# Designing a minibinder for an archaeal AsnC/Lrp ligand binding domain-containing transcription regulator

Target sequence: MPLAFLLLNVKPGKEEDVLKALAEIKEVKEAHRVYGVYDTLVKVQADTMENLKSILNNRVKRIENITSVVSLIVTSG

Starting binder: SEEELEEMLRQLKEYARRLESGELSPEEKQEVMAEGMEILFEYAIAIKKAAAEGELSEAEIREFLRELQEIQIILVRVLEQQ

The predicted pose of the binder on its target:
């Protein structure tokens, strides 16, 4: 199944709001608050590459209070 | 456990070294990056879990977090070059 890894930063004080929004998305398989330069790690898996890209661009990246996103879309499997 | 964290860190450093080496094709970089991201997630989660369970001293937590930050910086740098 197509897979993406995301590193996010979230507006201070809004971390739980963002986690709740991510949890509403079926294709988000994991979302964790972590320490580091990026404070949130997310795995997204979808049935097709097209669905994966749609979830990233139209659901995840539209969540309020995300201040930065770095994504890796796994193209080989 | 501290041993598991050290092993994950060793793996992450090896993946980071390979990614920065210039030896990998674009397809090889994708595969190594995906493997590295899996371990990065495991490492970051394990630090948080161990800290919450009182398994690590504050000094140990700081050192593991310092290494995590360095690895995150390297991986992002490699992603931005693509």
């Amino acid at each position: 199944m197509p897979l993406a890894f995301l590193l996010l930063n979230v507006k201070p004080g809004k971390e739980e709001d963002v986690l709740k929004a991510l949890a509403e998305i079926k294709e988000v398989k994991e979302a964790h608050r972590v320490y580091g330069v990026y404070d949130t790690l997310v795995k997204v898996q979808a049935d097709t590459m097209e669905n994966l890209k749609s979830i990233l661009n139209n659901r995840v990246k539209r969540i309020e209070n995300i201040t930065s996103v770095v994504s890796l879309i796994v193209t080989s499997g | 456990s501290e041993e598991e964290l050290e092993e994950m860190l060793r793996q992450l450093k090896e993946y980071a070294r390979r990614l920065e080496s210039g030896e990998l094709s674009p397809e090889e970089k994708q595969e190594v990056m995906a493997e590295g991201m899996e371990i990065l997630f495991e490492y970051a989660i394990a630090i948080k879990k161990a800290a919450a369970e009182g398994e690590l001293s504050e000094a140990e937590i700081r050192e593991f977090l310092r290494e995590l930050q360095e690895i995150q910086i390297i991986l992002v740098r490699v992603l931005e070059q693509q």

All structures and binding effects described here are computed predictions, not measurements.

## Step 1: M8A, Q30N and L68M

Binder M8 has no steady target contact, Q30 grazes target L72 to T75, and L68 brushes target Y35. The replacements are predicted to be tolerated, with little change, so the starting design remains the running best. N30 hydrogen-bonds to target I73 and T75, and M68 packs against target V34. Packing lost at target Y35, V37 and V70 may offset these gains.

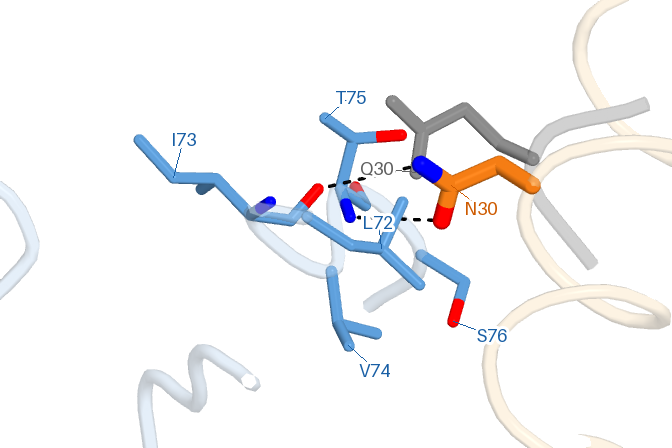
Q30N beside target L72 to S76, with the old side chain gray, the new one orange and target residues blue. Each close-up shows one of several predicted models, with close polar atoms joined by dashes; the text follows the consensus of the predictions, so the two can differ.

## Step 2: M33L and Q72R

Binder M33 rests on target L72, while Q72 touches target G36 and hydrogen-bonds to the backbone of V37 and Y38. Computed binding goes up, and both replacements are carried forward. L33 keeps the same partner. R72 packs against target V34 and extends the backbone bonding to Y35. Arginine's long reach and hydrogen-bond donors plausibly suit this loop, though either replacement could be responsible.

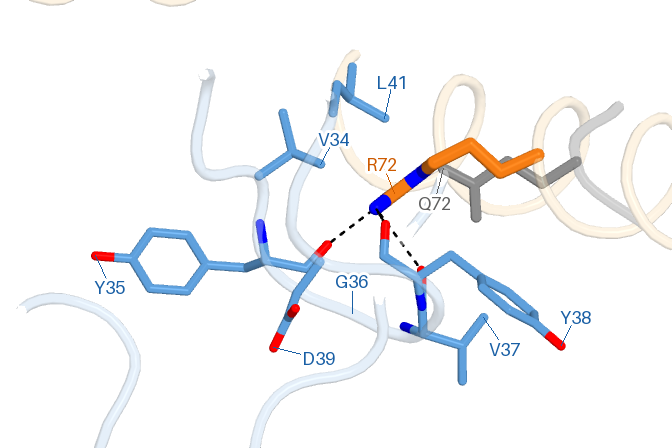
Q72R with target V34 to D39 and L41.

## Step 3: L40A and R72Q

Binder L40 now packs against target L41, and R72 bonds along the target loop. This pair scores far below the running best and is dropped. A40 loses steady contact, and Q72 keeps only a backbone bond to target V37. Both the lost hydrophobic packing and the thinner bonding may contribute.

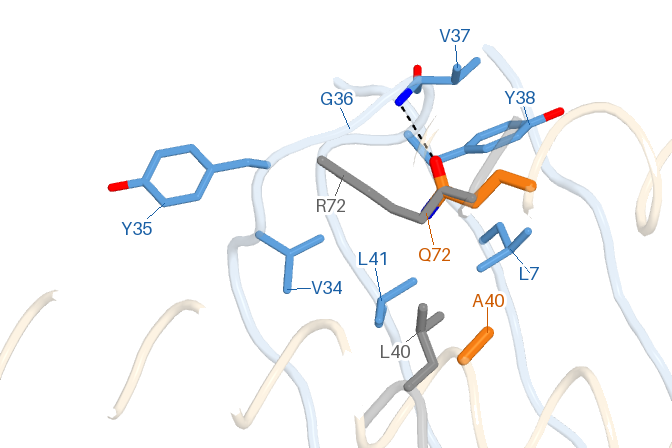
R72Q and L40A near target L7, V34 to Y38 and L41.

## Step 4: F41L and V76W

Binder F41 lies across target F5, H32, L41, V42 and K43, and V76 meets target Y38 and V70. The replacements are predicted to be very damaging and are discarded. No reliable binding arrangement emerges, so new contacts cannot be read. Leucine may underfill the space of the ring, or tryptophan may crowd a site that suits valine.

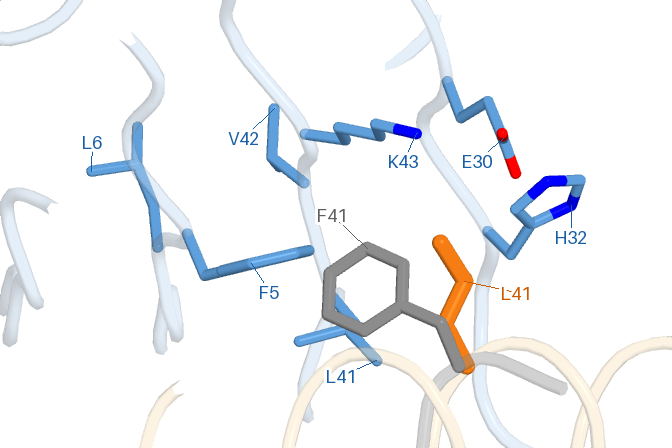
F41L among target F5, H32 and L41 to K43.

## Step 5: L33T and I45E

Binder L33 touches target L72, and I45 leans on target H32. Computed binding falls sharply, and neither replacement is kept. The binder's placement becomes uncertain. Both replacements put polar groups where hydrocarbon packed, and the cost of burying them is a possible explanation.

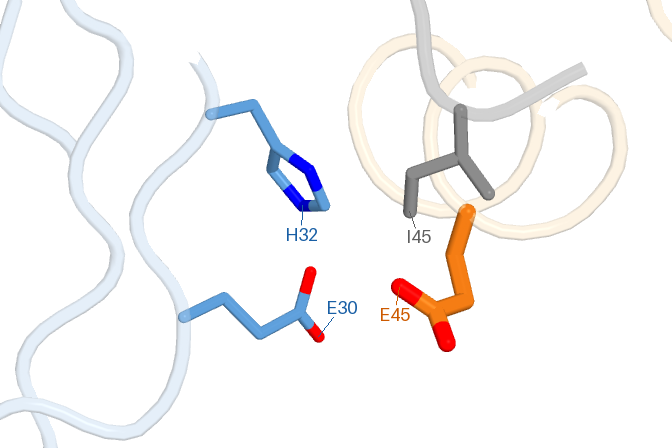
I45E beside target E30 and H32.

## Step 6: E38W and E80L

Binder E38 packs against target F5 and forms a salt bridge with target K43, while E80 only skims target Y38 and V70. The variant scores far below the running best and is set aside. The model cannot place it with confidence. Tryptophan cannot form the salt bridge and adds bulk, making it the likelier cause, although E80L is not excluded.

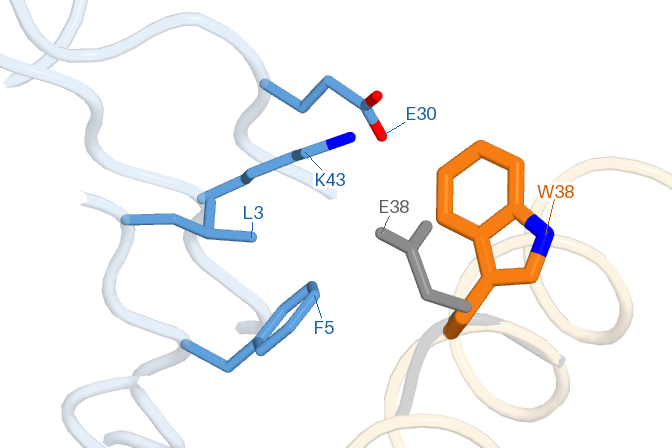
E38W, overlaid on the earlier design's pose, with target L3, F5, E30 and K43.

## Step 7: F41Y and I45S

Binder F41 covers the target strands around L41, and I45 contacts target H32. These replacements are predicted to impair binding severely, leaving the running best unchanged. There is no trustworthy pose to inspect. Tyrosine might bury an unpaired hydroxyl, while serine offers little surface for packing against histidine.

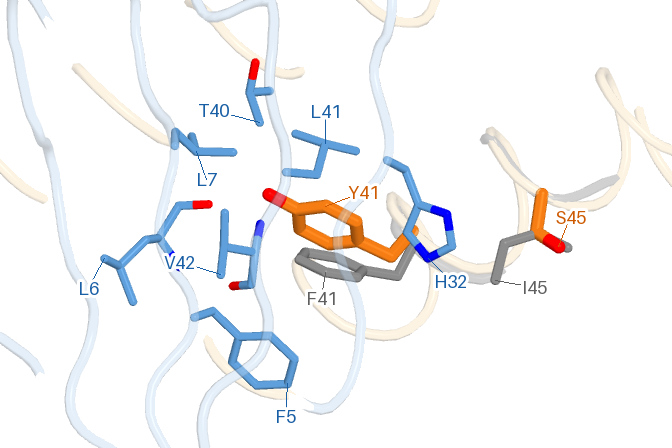
F41Y and I45S, overlaid on the earlier design's pose, near target F5, H32 and L41.

## Step 8: L33I and I73V

Binder L33 sits against target L72, and I73 against target V37. Computed binding drops steeply, so both residues stay as they were. Neither new side chain holds a steady contact, and binder L40 and K48 also lose interactions. Isoleucine branches closer to the backbone than leucine, and valine is shorter than isoleucine, so each may fall short of its partner.

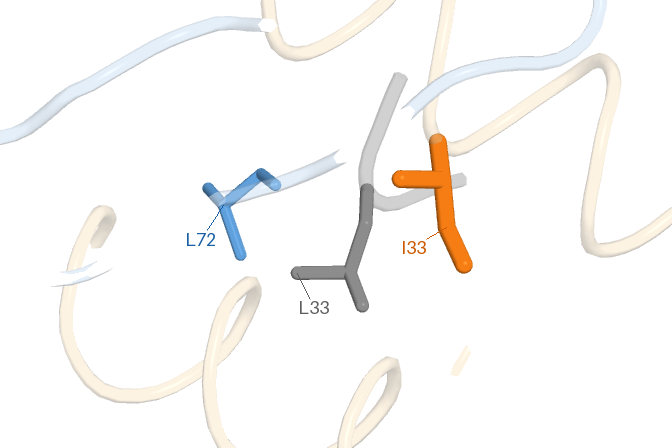
L33I next to target L72.

## Step 9: Q30H, Q69S and R72Q

Binder Q30 bonds to the backbone of target I73. Q69 touches target G36 and bonds to V37, and R72 bonds to the backbone of target Y35, V37 and Y38. Together the replacements are predicted to improve binding, and all enter the running best.

H30 packs against target V74 and hydrogen-bonds to both backbone and side chain of T75. S69 retains the bond to target V37, while Q72 packs against and bonds to target V37 and Y38. The histidine may secure this end of the interface, and the small serine may let the loop settle closer. R72Q also appears in step 3, so its accompanying replacements evidently matter.

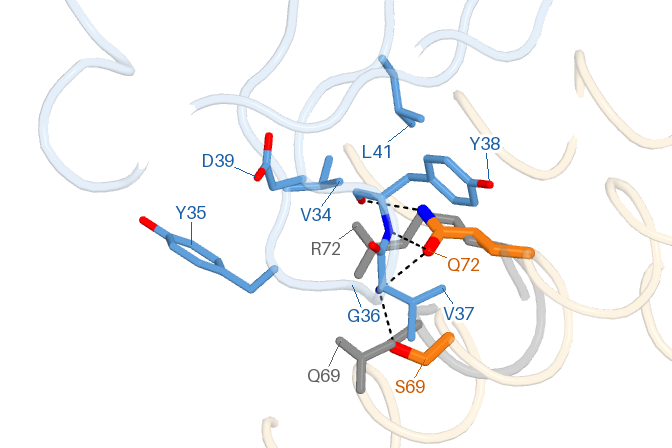
R72Q and Q69S along target V34 to D39.

## Step 10: Q72R and L79W

Binder Q72 engages target V37 and Y38, and L79 lies along target V70, S71 and L72. The pair is predicted to be strongly damaging and is not retained. R72 regains its bond to target Y35. W79 bonds to the backbone of target S71 but leaves V70, and binder S69 loses hold of target V37. Since arginine is accommodated in step 2, the bulky tryptophan or a poor pairing with S69 may be the problem.

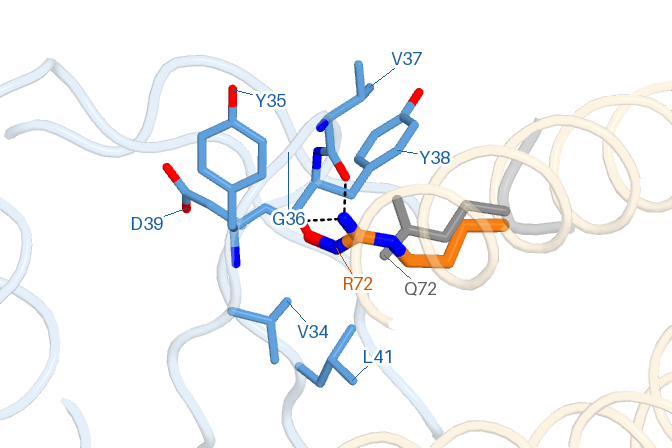
Q72R beside target V34 to D39 and L41.

## Step 11: E23K, H30Q and F41I

Binder E23 is a loop residue without steady target contact. H30 holds target V74 and T75, and F41 spans target F5 and L41 to K43. This variant scores below the running best and is dropped. K23 makes no steady contact either, Q30 merely grazes the target, and I41 no longer reaches target V42 or K43. Losing either ring could explain the decline.

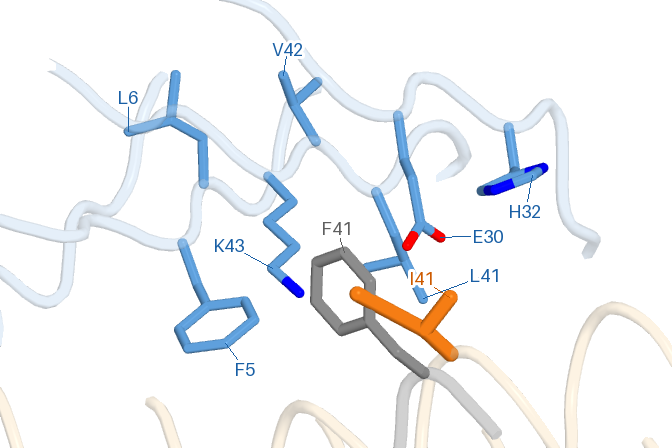
F41I facing target F5 and L41 to K43.

## Step 12: A34M and F41L

Binder A34 touches target V74, and F41 rests on target F5 and L41 to K43. Computed binding goes down a long way, and the running best stands. M34 gains no new partner. The leucine at binder position 41 keeps target L41 but shifts toward E30 and H32, leaving F5, V42 and K43. It probably fits this surface poorly, though methionine may also disturb binder H30, which loses a bond to target T75.

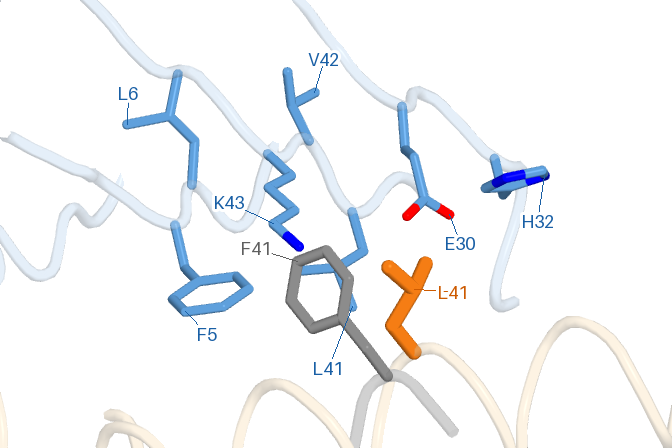
F41L with target F5, E30, H32 and L41 to K43.

## Step 13: A44M, K48W and S69M

Binder A44 contacts target V34, while K48 and S69 bond to the backbone of target R33 and V37, respectively. The trio is predicted to impair binding greatly and is discarded. M44 still meets target V34, W48 packs against target H32 and R33, and M69 against target Y35 and G36. The backbone bonds from positions 48 and 69 vanish, suggesting that hydrophobic bulk is a poor substitute for them.

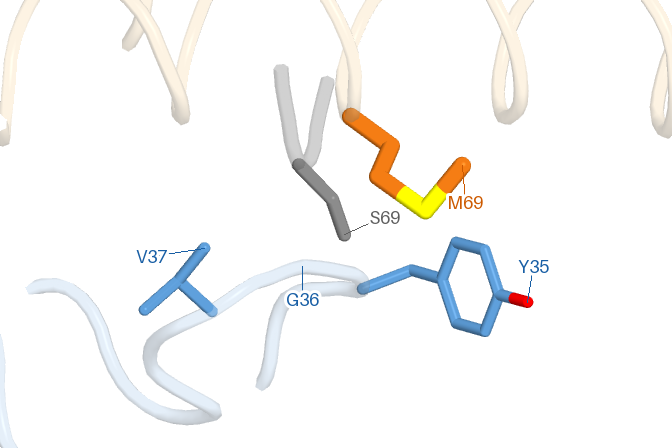
S69M beside target Y35, G36 and V37.

## Step 14: L33M and F41W

Binder L33 now only brushes target L72, and F41 sits on target F5 and L41 to K43. The variant scores far below the running best and is left behind. M33 packs against target L72, and W41 adds target E30 and H32 to the old partners. However, binder S69, Q72 and L79 lose packing. Methionine is accommodated in the starting design, so the larger ring may be nudging helix 3 out of place.

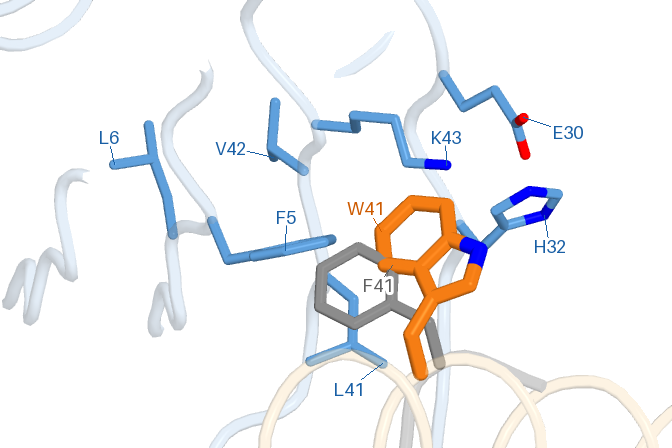
F41W among target F5, E30, H32 and L41 to K43.

## Step 15: L65Y and L75F

Binder L65 touches target Y35, whereas L75 has no steady target contact. The replacements are predicted to be advantageous, and both join the running best. Y65 packs against target V34 as well as Y35, and binder L40 regains target L41. The broad aromatic ring plausibly covers the loop better. F75 makes no steady contact, so any contribution from it is probably indirect.

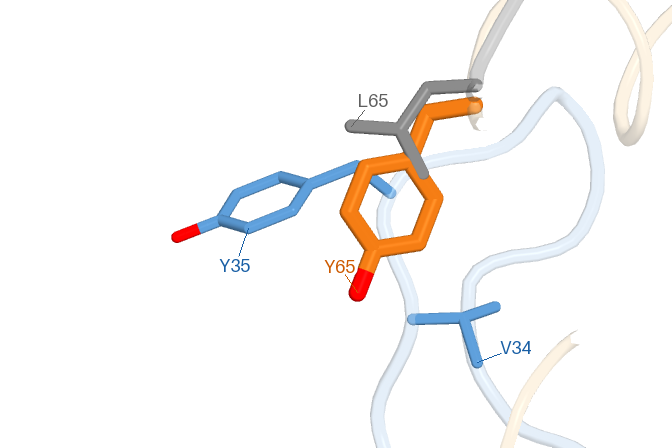
L65Y against target V34 and Y35.

## Step 16: A44N and Y65R

Binder A44 lightly touches target V34 and L41, and Y65 lies against target V34 and Y35. Computed binding goes down sharply, and neither replacement is adopted. N44 bonds to the backbone of target R33 and Y35, but R65 and binder L68 no longer pack against target V34, and S69 loses packing against target V37. The added hydrogen bonds apparently cannot make up for the disturbed hydrophobic fit.

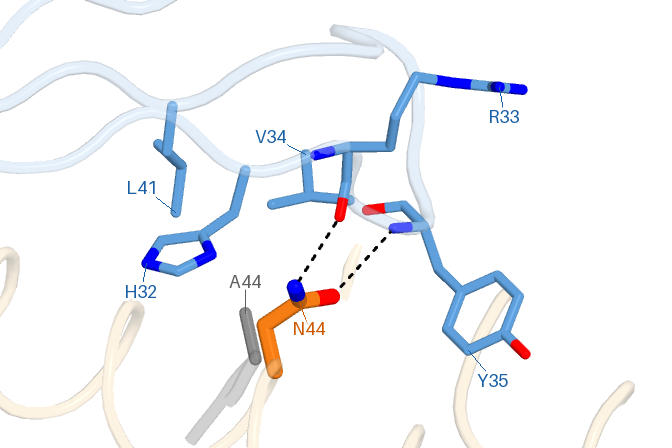
A44N near target H32 to Y35 and L41.

## The resulting design

The best design overall comes from step 15. It carries Q30H, M33L, L65Y, Q69S and L75F, with position 72 back to glutamine. It scores far above the starting design, and its interface is predicted with confidence.

Final binder: SEEELEEMLRQLKEYARRLESGELSPEEKHEVLAEGMEILFEYAIAIKKAAAEGELSEAEIREFYRELSEIQIIFVRVLEQQ

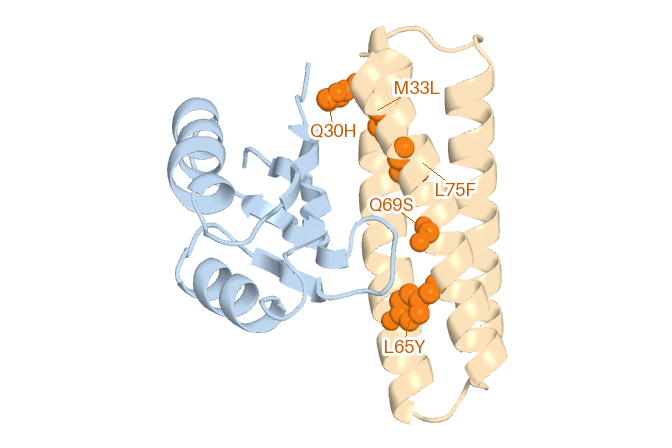
The final complex, with the target pale blue, the binder pale orange and side chains that differ from the start as orange spheres.

## What this target wants from a binder

On the target's strands, the predictions favor hydrophobic packing from binder helix 2: M37 against target F5 and L7, L40 against target L41, and I45 against target H32. Phenylalanine is preferred at position 41, where every variant with a smaller, larger or more polar residue scores lower, though always alongside other replacements. Around this core, the favored polar contacts are binder E38 with target K43, H30 with target T75, and K48 with the backbone of target R33.

Along the target loop from V34 to Y38, the predictions favor an aromatic residue at binder position 65 and hydrogen-bond donors at 69 and 72, best realized here as serine and glutamine. Medium-sized aliphatic residues complete helix 3, with I73 on target V37, V76 on target Y38 and V70, and L79 on target V70 to L72.

The predictions argue against shortening these hydrophobic side chains or making them polar, giving up the salt bridge, and trading backbone bonds for bulk. Every variant that introduces tryptophan fares much worse, even when the ring itself reaches more of the target.